Scientist: The target is 3-hydroxyacyl-ACP dehydratase from Campylobacterales.

Target sequence: MNNLYSFNVLKKENDYTEIEVLFADKSHEIFKAHFPDNSLLPGFLQIDIISEILSIKVIEIKKAKFLQAILPKDKVTYFVKIKDKTFNVKVEKENKKCSEFSIVQK

Starting minibinder: NNWKKKISKEQMELMKKVRKPTFLKLLSIIGKDKESIRKLAKLVFESEPGLSKEDAVELVEEILSD

Structure prediction before any mutation:
């Protein structure tokens, strides 16, 4: 996902990570593809983004919920709780939940 | 087809270019059978406001087509 986002690790502990993600503006091809008059991030990409950031190979996706759209130039926070090979993820924008999902790594 | 009315041929090609790699990755996680297309479409439907379930299936099939 070339230049779609930048990220900064806010907190990293053995079983918990917080990551801030800043999204590109609406000129990015992801936002142009979905859609010119109402650009938003396809919600399933939130899963792909965290797997890329953490460099994990996902073998299972559990309990995905998408509650609020992410827009160009949005800044969001990923809250990641880790237990064994399971990553329980919550994504927030302005202290409101955008999505939550669990992924299992290989 | 509500979603197809909103886009040009050029927009469809951009959508395929942009989305196909992610869809293929998600399918490798979900499985290879025909139920896997429906599972991917469910994820797309739940993550994309303004699509019906039927439109999500059609979108997935169109994006994955050659």
């Amino acid at each position: 996902m070339n230049n779609l986002y930048s990220f900064n690790v806010l907190k990293k502990e053995n079983d918990y990570t917080e990551i801030e993600v800043l999204f590109a503006d609406k000129s990015h091809e992801i936002f142009k593809a979905h859609f010119p008059d109402n650009s938003l991030l396809p919600g399933f990409l939130q899963i792909d983004i965290i797997s890329e950031i953490l460099s994990i190979k996902v073998i299972e996706i559990k309990k995905a919920k998408f509650l609020q759209a992410i827009l160009p130039k949005d800044k969001v926070t990923y809250f990641v709780k880790i237990k064994d090979k399971t990553f329980n993820v919550k994504v927030e924008k302005e202290n409101k939940k955008c999505s939550e999902f669990s992924i299992v790594q290989k | 087809n509500n979603w197809k009315k909103k886009i040009s041929k050029e927009q469809m090609e951009l959508m395929k270019k942009v989305r196909k790699p992610t869809f293929l990755k998600l399918l490798s996680i979900i499985g290879k059978d025909k139920e896997s297309i429906r599972k991917l479409a469910k994820l797309v439907f739940e993550s994309e406001p303004g699509l019906s379930k039927e439109d999500a299936v059609e979108l997935v099939e169109e994006i994955l087509s050659d």

All structures and binding outcomes here are computed, not measured.

What does Leu40Phe do in the binder's third helix?

Colleague: It ranks worse than the starting design, which remains the incumbent, our best so far. Leu40 has no steady target contact, yet the variant cannot be placed confidently. The contacts don't explain why.

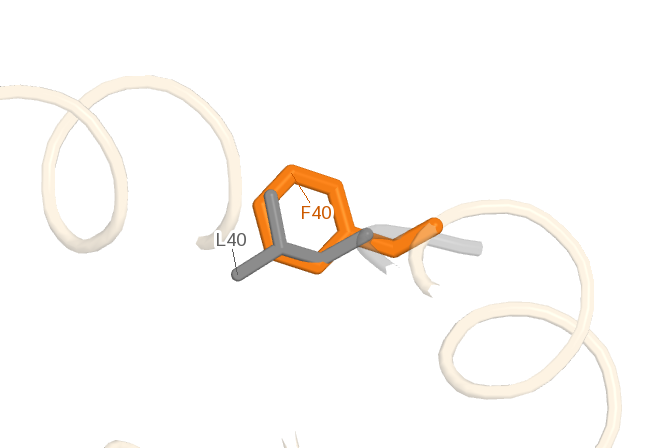
Leu40Phe, with the old side chain gray and the new one orange; target residues, blue in close-ups, are too distant to appear. Dashes in these pictures mark polar contacts in a single prediction; a bond that most other predictions lack is treated as absent in the text.

Scientist: What about Leu26Phe with Ser47Thr?

Colleague: Predicted binding is about unchanged, so neither is kept. In the second helix, Phe26 adds the target's Ile61 to leucine's contact with Phe44. In the loop after the third helix, Thr47 only grazes the target's Gly43 and Phe66, losing serine's backbone hydrogen bond to Gly43.

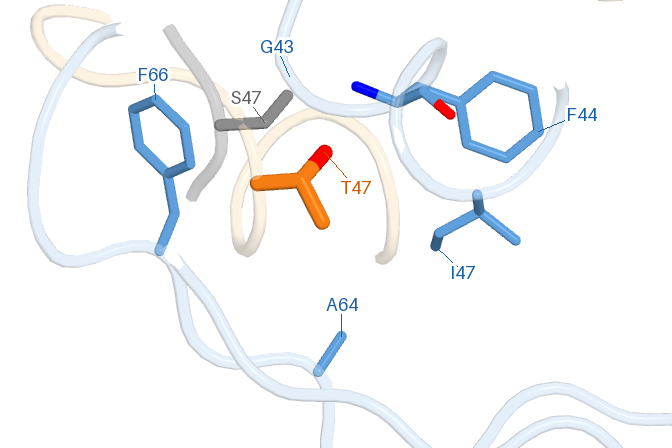
Ser47Thr beside target Gly43, Phe44 and Phe66.

Scientist: And Lys17Arg with Arg19Pro, both in the second helix?

Colleague: The pair underperforms in silico, with no reliable binding arrangement. In the incumbent, Lys17 forms a salt bridge with the target's Glu29, and Arg19 hydrogen-bonds to its His34. Proline disrupts helices, making it the likelier culprit, though it isn't tested alone.

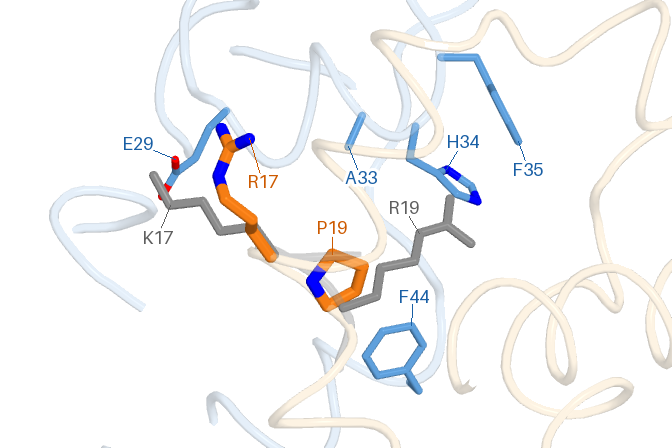
Arg19Pro and Lys17Arg near target Glu29, Ala33 and His34.

Scientist: How does Ser47Leu fare alone?

Colleague: It ranks about level, and serine stays. Leucine keeps contact with the target's Phe66 but trades Gly43 and Phe44 for Gln68 and Ala69, apparently an even exchange.

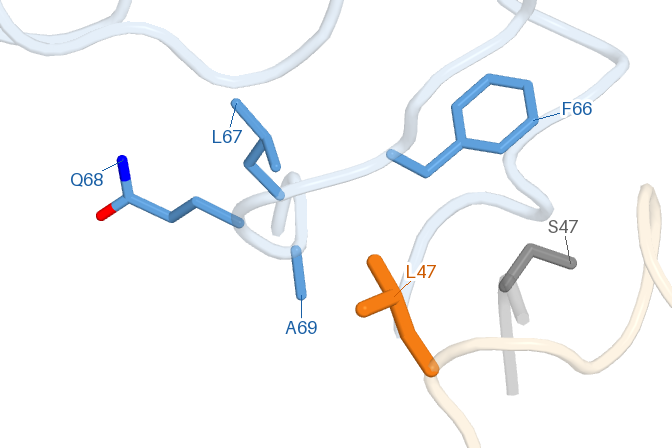
Ser47Leu near target Phe66, Gln68 and Ala69, with the old binder laid onto the new pose.

Scientist: What happens with Arg19Phe and Ile29Val?

Colleague: Predicted binding hardly changes, so the incumbent stands. Phe19 gives up the hydrogen bond to the target's His34 but rests against Ala33, His34, Pro42 and Phe44. The smaller Val29 covers the same target stretch as isoleucine, Val58 through Ile61.

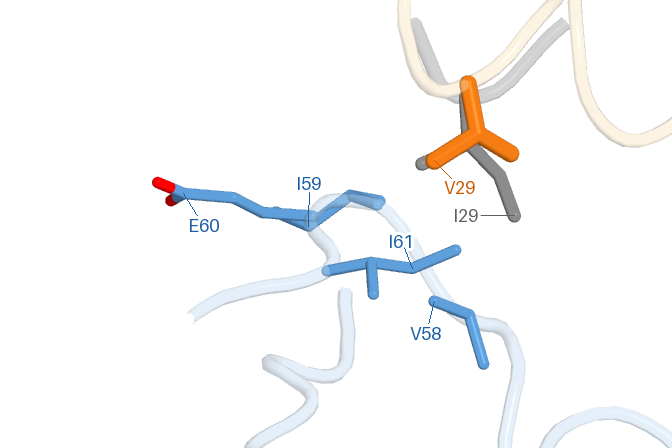
Ile29Val against target Val58, Ile59, Glu60 and Ile61.

Scientist: And Gln11Met with Ser47Glu?

Colleague: Together they are predicted to weaken binding, and the placement becomes uncertain. Methionine cannot reproduce Gln11's side-chain hydrogen bonds to the target backbone at Lys32 and Ala33. Glutamate brings charge to a position beside the target's Phe44 and Phe66. Either could hurt.

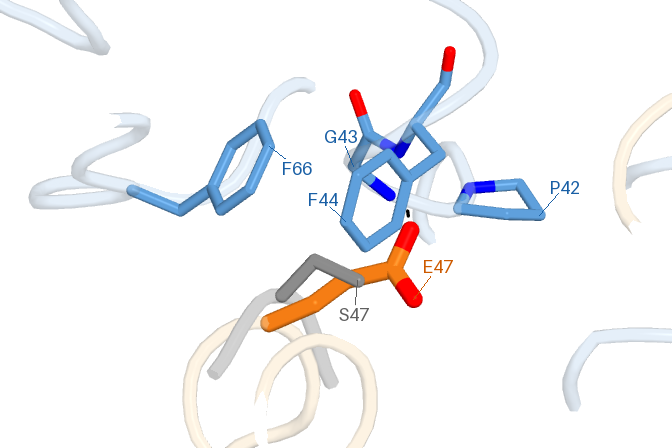
Ser47Glu near target Gly43, Phe44 and Phe66.

Scientist: What about Leu14Phe with Glu48Arg?

Colleague: This variant ranks worse and has no dependable pose. Leu14, in the second helix, normally lies against the target's Lys32 and Ala33, while the loop's Glu48 hydrogen-bonds to its His34. Added bulk and reversed charge are both plausible causes.

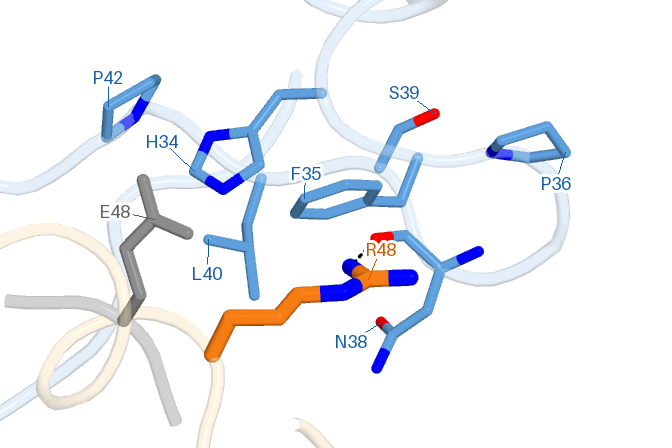
Glu48Arg near target His34, Phe35 and Leu40.

Scientist: What does Thr22Tyr do in the second helix?

Colleague: It outperforms the incumbent in silico and takes its place. Tyrosine retains threonine's contacts with the target's Phe44 and Leu45 and extends to Met1 and Ile30. The large ring probably covers this nonpolar patch more fully. The binder's Arg19 also gains a hydrogen bond to the target's Ala33 backbone.

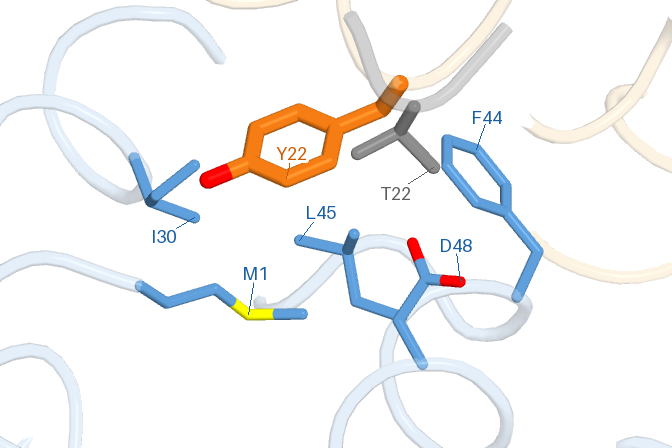
Thr22Tyr among target Met1, Ile30, Phe44 and Leu45.

Scientist: With Tyr22 in place, how about Leu14Asp?

Colleague: Predicted binding is far weaker, and no convincing pose emerges. Leucine offers a nonpolar surface to the target's Lys32 and Ala33. Aspartate is shorter, charged and costly to shield from water, which the nearby lysine apparently cannot offset.

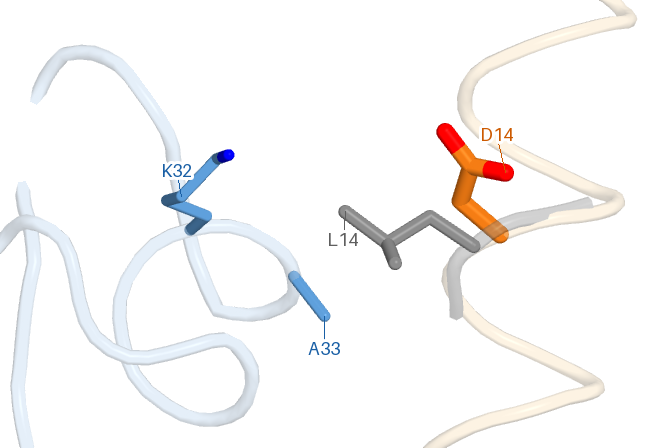
Leu14Asp beside target Lys32 and Ala33.

Scientist: And Ile30Val with Ser47Leu?

Colleague: That ranks worse. Binder position 30, in the second helix, has no steady target contact either way. Leu47 again reaches the target's Phe66, Gln68 and Ala69, while the binder's Pro49 loses the target's Leu40. Valine might support the fold less well, but the contacts don't settle it.

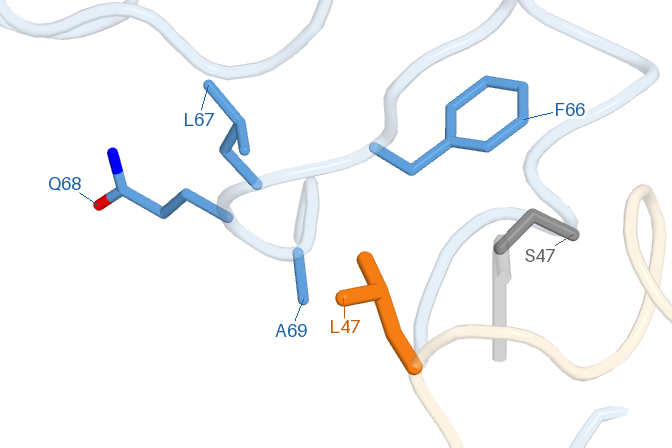
Ser47Leu near target Phe66, Gln68 and Ala69, with the old binder superimposed on the new pose.

Scientist: What about Glu48Leu and Gly50Glu in the loop?

Colleague: The variant is predicted to bind more weakly, with its position on the target unresolved. Leucine removes the side chain that hydrogen-bonds to the target's His34. Gly50 has no steady contact, though replacing it could restrict the loop. Their effects can't be separated here.

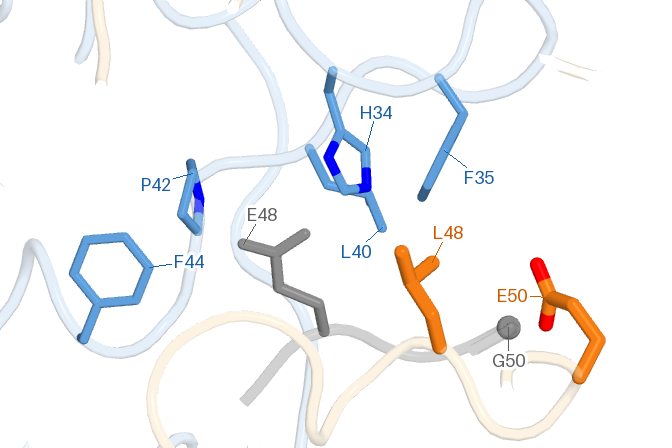
Glu48Leu and Gly50Glu near target His34, Phe35 and Leu40, with the variant laid onto the earlier design's pose.

Scientist: How do Lys25Arg and Leu51Ile compare?

Colleague: They rank about even with the incumbent, which stays. Arg25, in the second helix, preserves lysine's salt bridge to the target's Asp48. In the loop, Ile51 loses leucine's contact with the target's Phe35, while the binder's Pro49 picks up its Ala69.

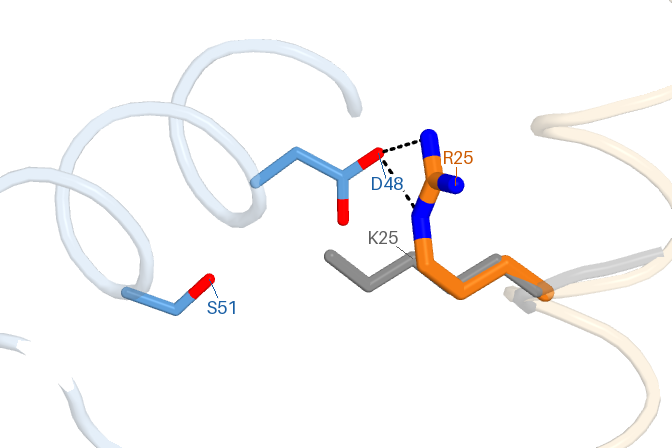
Lys25Arg near target Asp48 and Ser51.

Scientist: And Arg19His with Glu48Leu?

Colleague: Predicted binding is far stronger, making this the incumbent. His19 nestles against the target's Ala33 and His34, where arginine made hydrogen bonds. Leu48 gives up glutamate's hydrogen bond and lies against the target's His34, Phe35, Asn38 and Leu40. The binder's Leu43 also gains backbone hydrogen bonds to the target's Gly43 and Phe44. Close packing may suit this ring-rich loop better than long charged side chains, but neither replacement earns the credit alone.

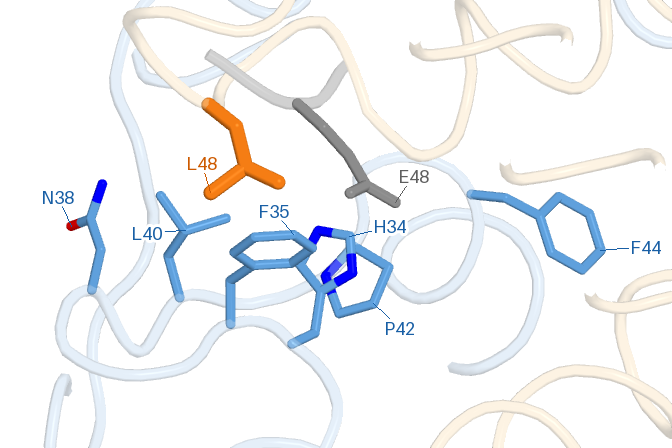
Glu48Leu among target His34, Phe35, Asn38 and Leu40.

Scientist: What does Leu59Val do in the fourth helix?

Colleague: It ranks far worse. Leu59 touches the target's Phe35, whereas the shorter valine makes no steady contact. Lost reach may explain this, along with valine's poorer fit to helices.

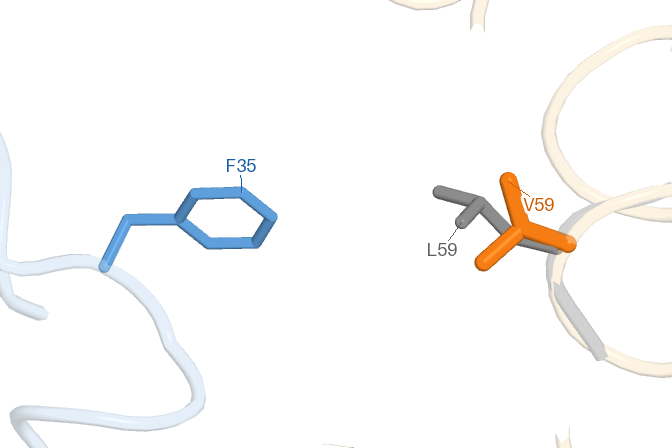
Leu59Val beside target Phe35.

Scientist: What about Lys25Arg with Leu48Trp?

Colleague: The pair is predicted to weaken binding greatly. Arg25 still pairs with the target's Asp48, but Trp48 retains only Phe35 among leucine's target partners. The binder's Ile7 and Leu59 also lose that ring. Since Arg25 appeared in a neutral variant, tryptophan's bulk is the stronger suspect.

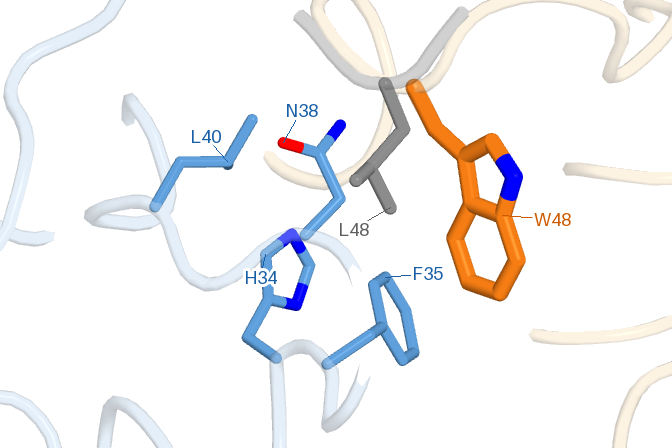
Leu48Trp near target His34, Phe35, Asn38 and Leu40.

Scientist: And Leu14Ile with Tyr22Phe?

Colleague: They underperform in silico by a wide margin. The pose shifts, with Ile14 trading the target's Lys32 for Glu29, and Phe22 leaving its Pro42 and Phe44 while keeping Leu45 and gaining Asp48. The binder's Gln11 loses its hydrogen bond to the target's Lys32 backbone. Either the altered branching or the missing hydroxyl could be responsible.

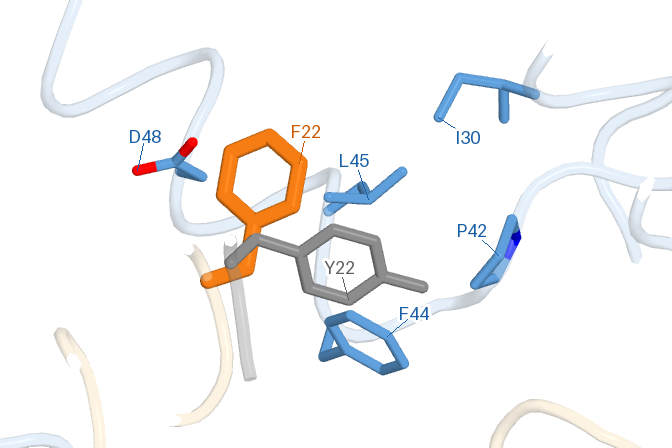
Tyr22Phe near target Pro42, Phe44, Leu45 and Asp48.

Scientist: How about Leu26Ala with Leu43Ile?

Colleague: Predicted binding is much the same, and both leucines stay. Even alanine at 26 touches the target's Phe44. Ile43, in the third helix, loses the backbone hydrogen bond to that residue but adds packing against it and Gly43, perhaps compensating.

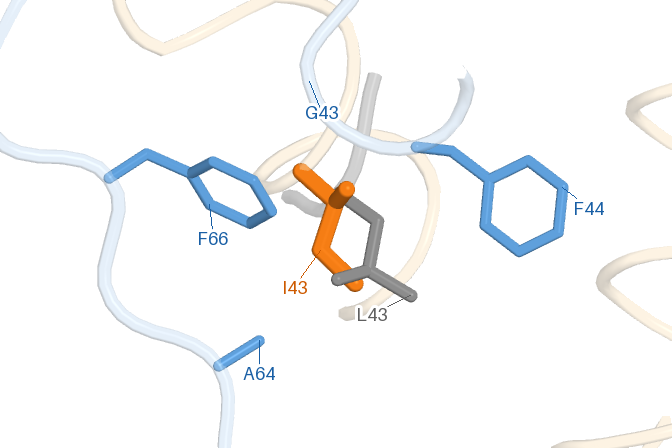
Leu43Ile near target Gly43, Phe44 and Phe66.

Scientist: What happens with Ser47Leu and Gly50Glu?

Colleague: This variant is predicted to bind more tightly and becomes the incumbent. Where serine touched the target's Leu40, Leu47 reaches Phe66, Gln68 and Ala69. Glu50 adds contacts glycine lacked, lying against the target's Phe35 and hydrogen-bonding to Asn38. Both replacements appeared in poorer variants, so their value seems to depend on the surrounding sequence.

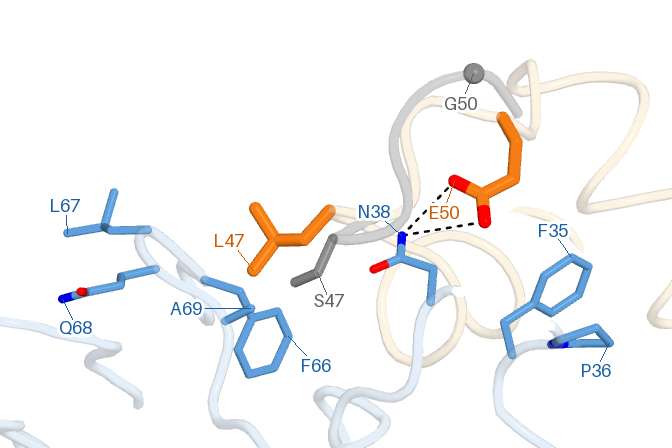
Ser47Leu and Gly50Glu near target Phe35, Asn38, Phe66, Gln68 and Ala69.

Scientist: And Leu26Phe alone?

Colleague: It ranks worse. The ring keeps the target's Phe44 and adds Ile61, but the binder's Ile29 loses the target's Glu60 and Ile61. Phenylalanine may simply displace its neighbor, although the earlier pairing with Ser47Thr showed no net cost.

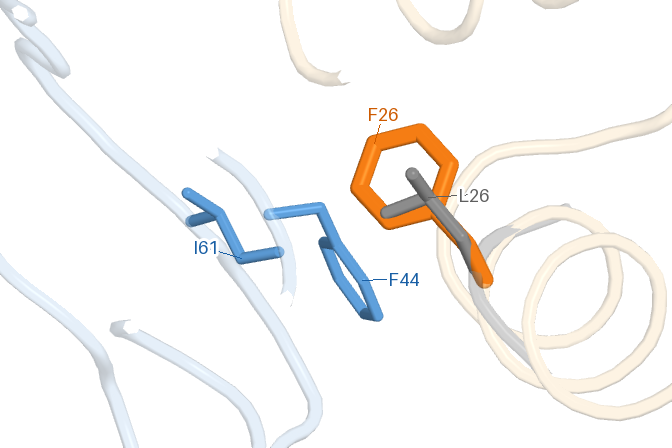
Leu26Phe beside target Phe44 and Ile61.

Scientist: Which design comes out best overall?

Colleague: The one carrying Arg19His, Thr22Tyr, Ser47Leu, Glu48Leu and Gly50Glu. It ranks far better than the start, with a confidently predicted interface.

Final sequence: NNWKKKISKEQMELMKKVHKPYFLKLLSIIGKDKESIRKLAKLVFELLPELSKEDAVELVEEILSD

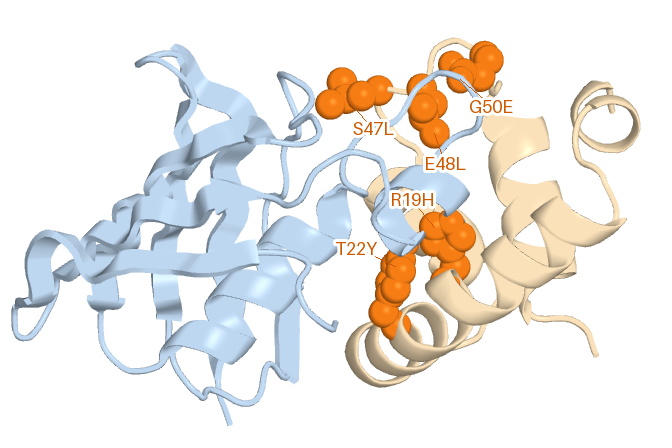
The final complex, with the target pale blue, the binder pale orange and the changed side chains as orange spheres.

Scientist: So what does this target want from a binder?

Colleague: The predictions favor well-fitted packing around its exposed rings. Along the binder's second helix, that means tyrosine at 22, the one improvement isolated by a single replacement, against the target's Pro42, Phe44 and Leu45. It also means leucine at 14 against the target's Lys32 and Ala33, and modest aliphatic side chains at 26 and 29.

Around the target's His34 and Phe35, they favor binder His19 together with Leu48, backed by Leu59. Leu47 toward the target's Phe66 is favored alongside Glu50, which hydrogen-bonds to its Asn38.

Polar contacts persist too: positive charges at binder positions 17 and 25 meet the target's Glu29 and Asp48, while binder Gln11 and the backbone at 43 hydrogen-bond to the target's backbone.

The predictions argue against aspartate at binder position 14, valine at 59, phenylalanine at 40 and, in the final setting, phenylalanine at 26. Proline at 19 and tryptophan at 48 are also suspect, though each is seen only in combination.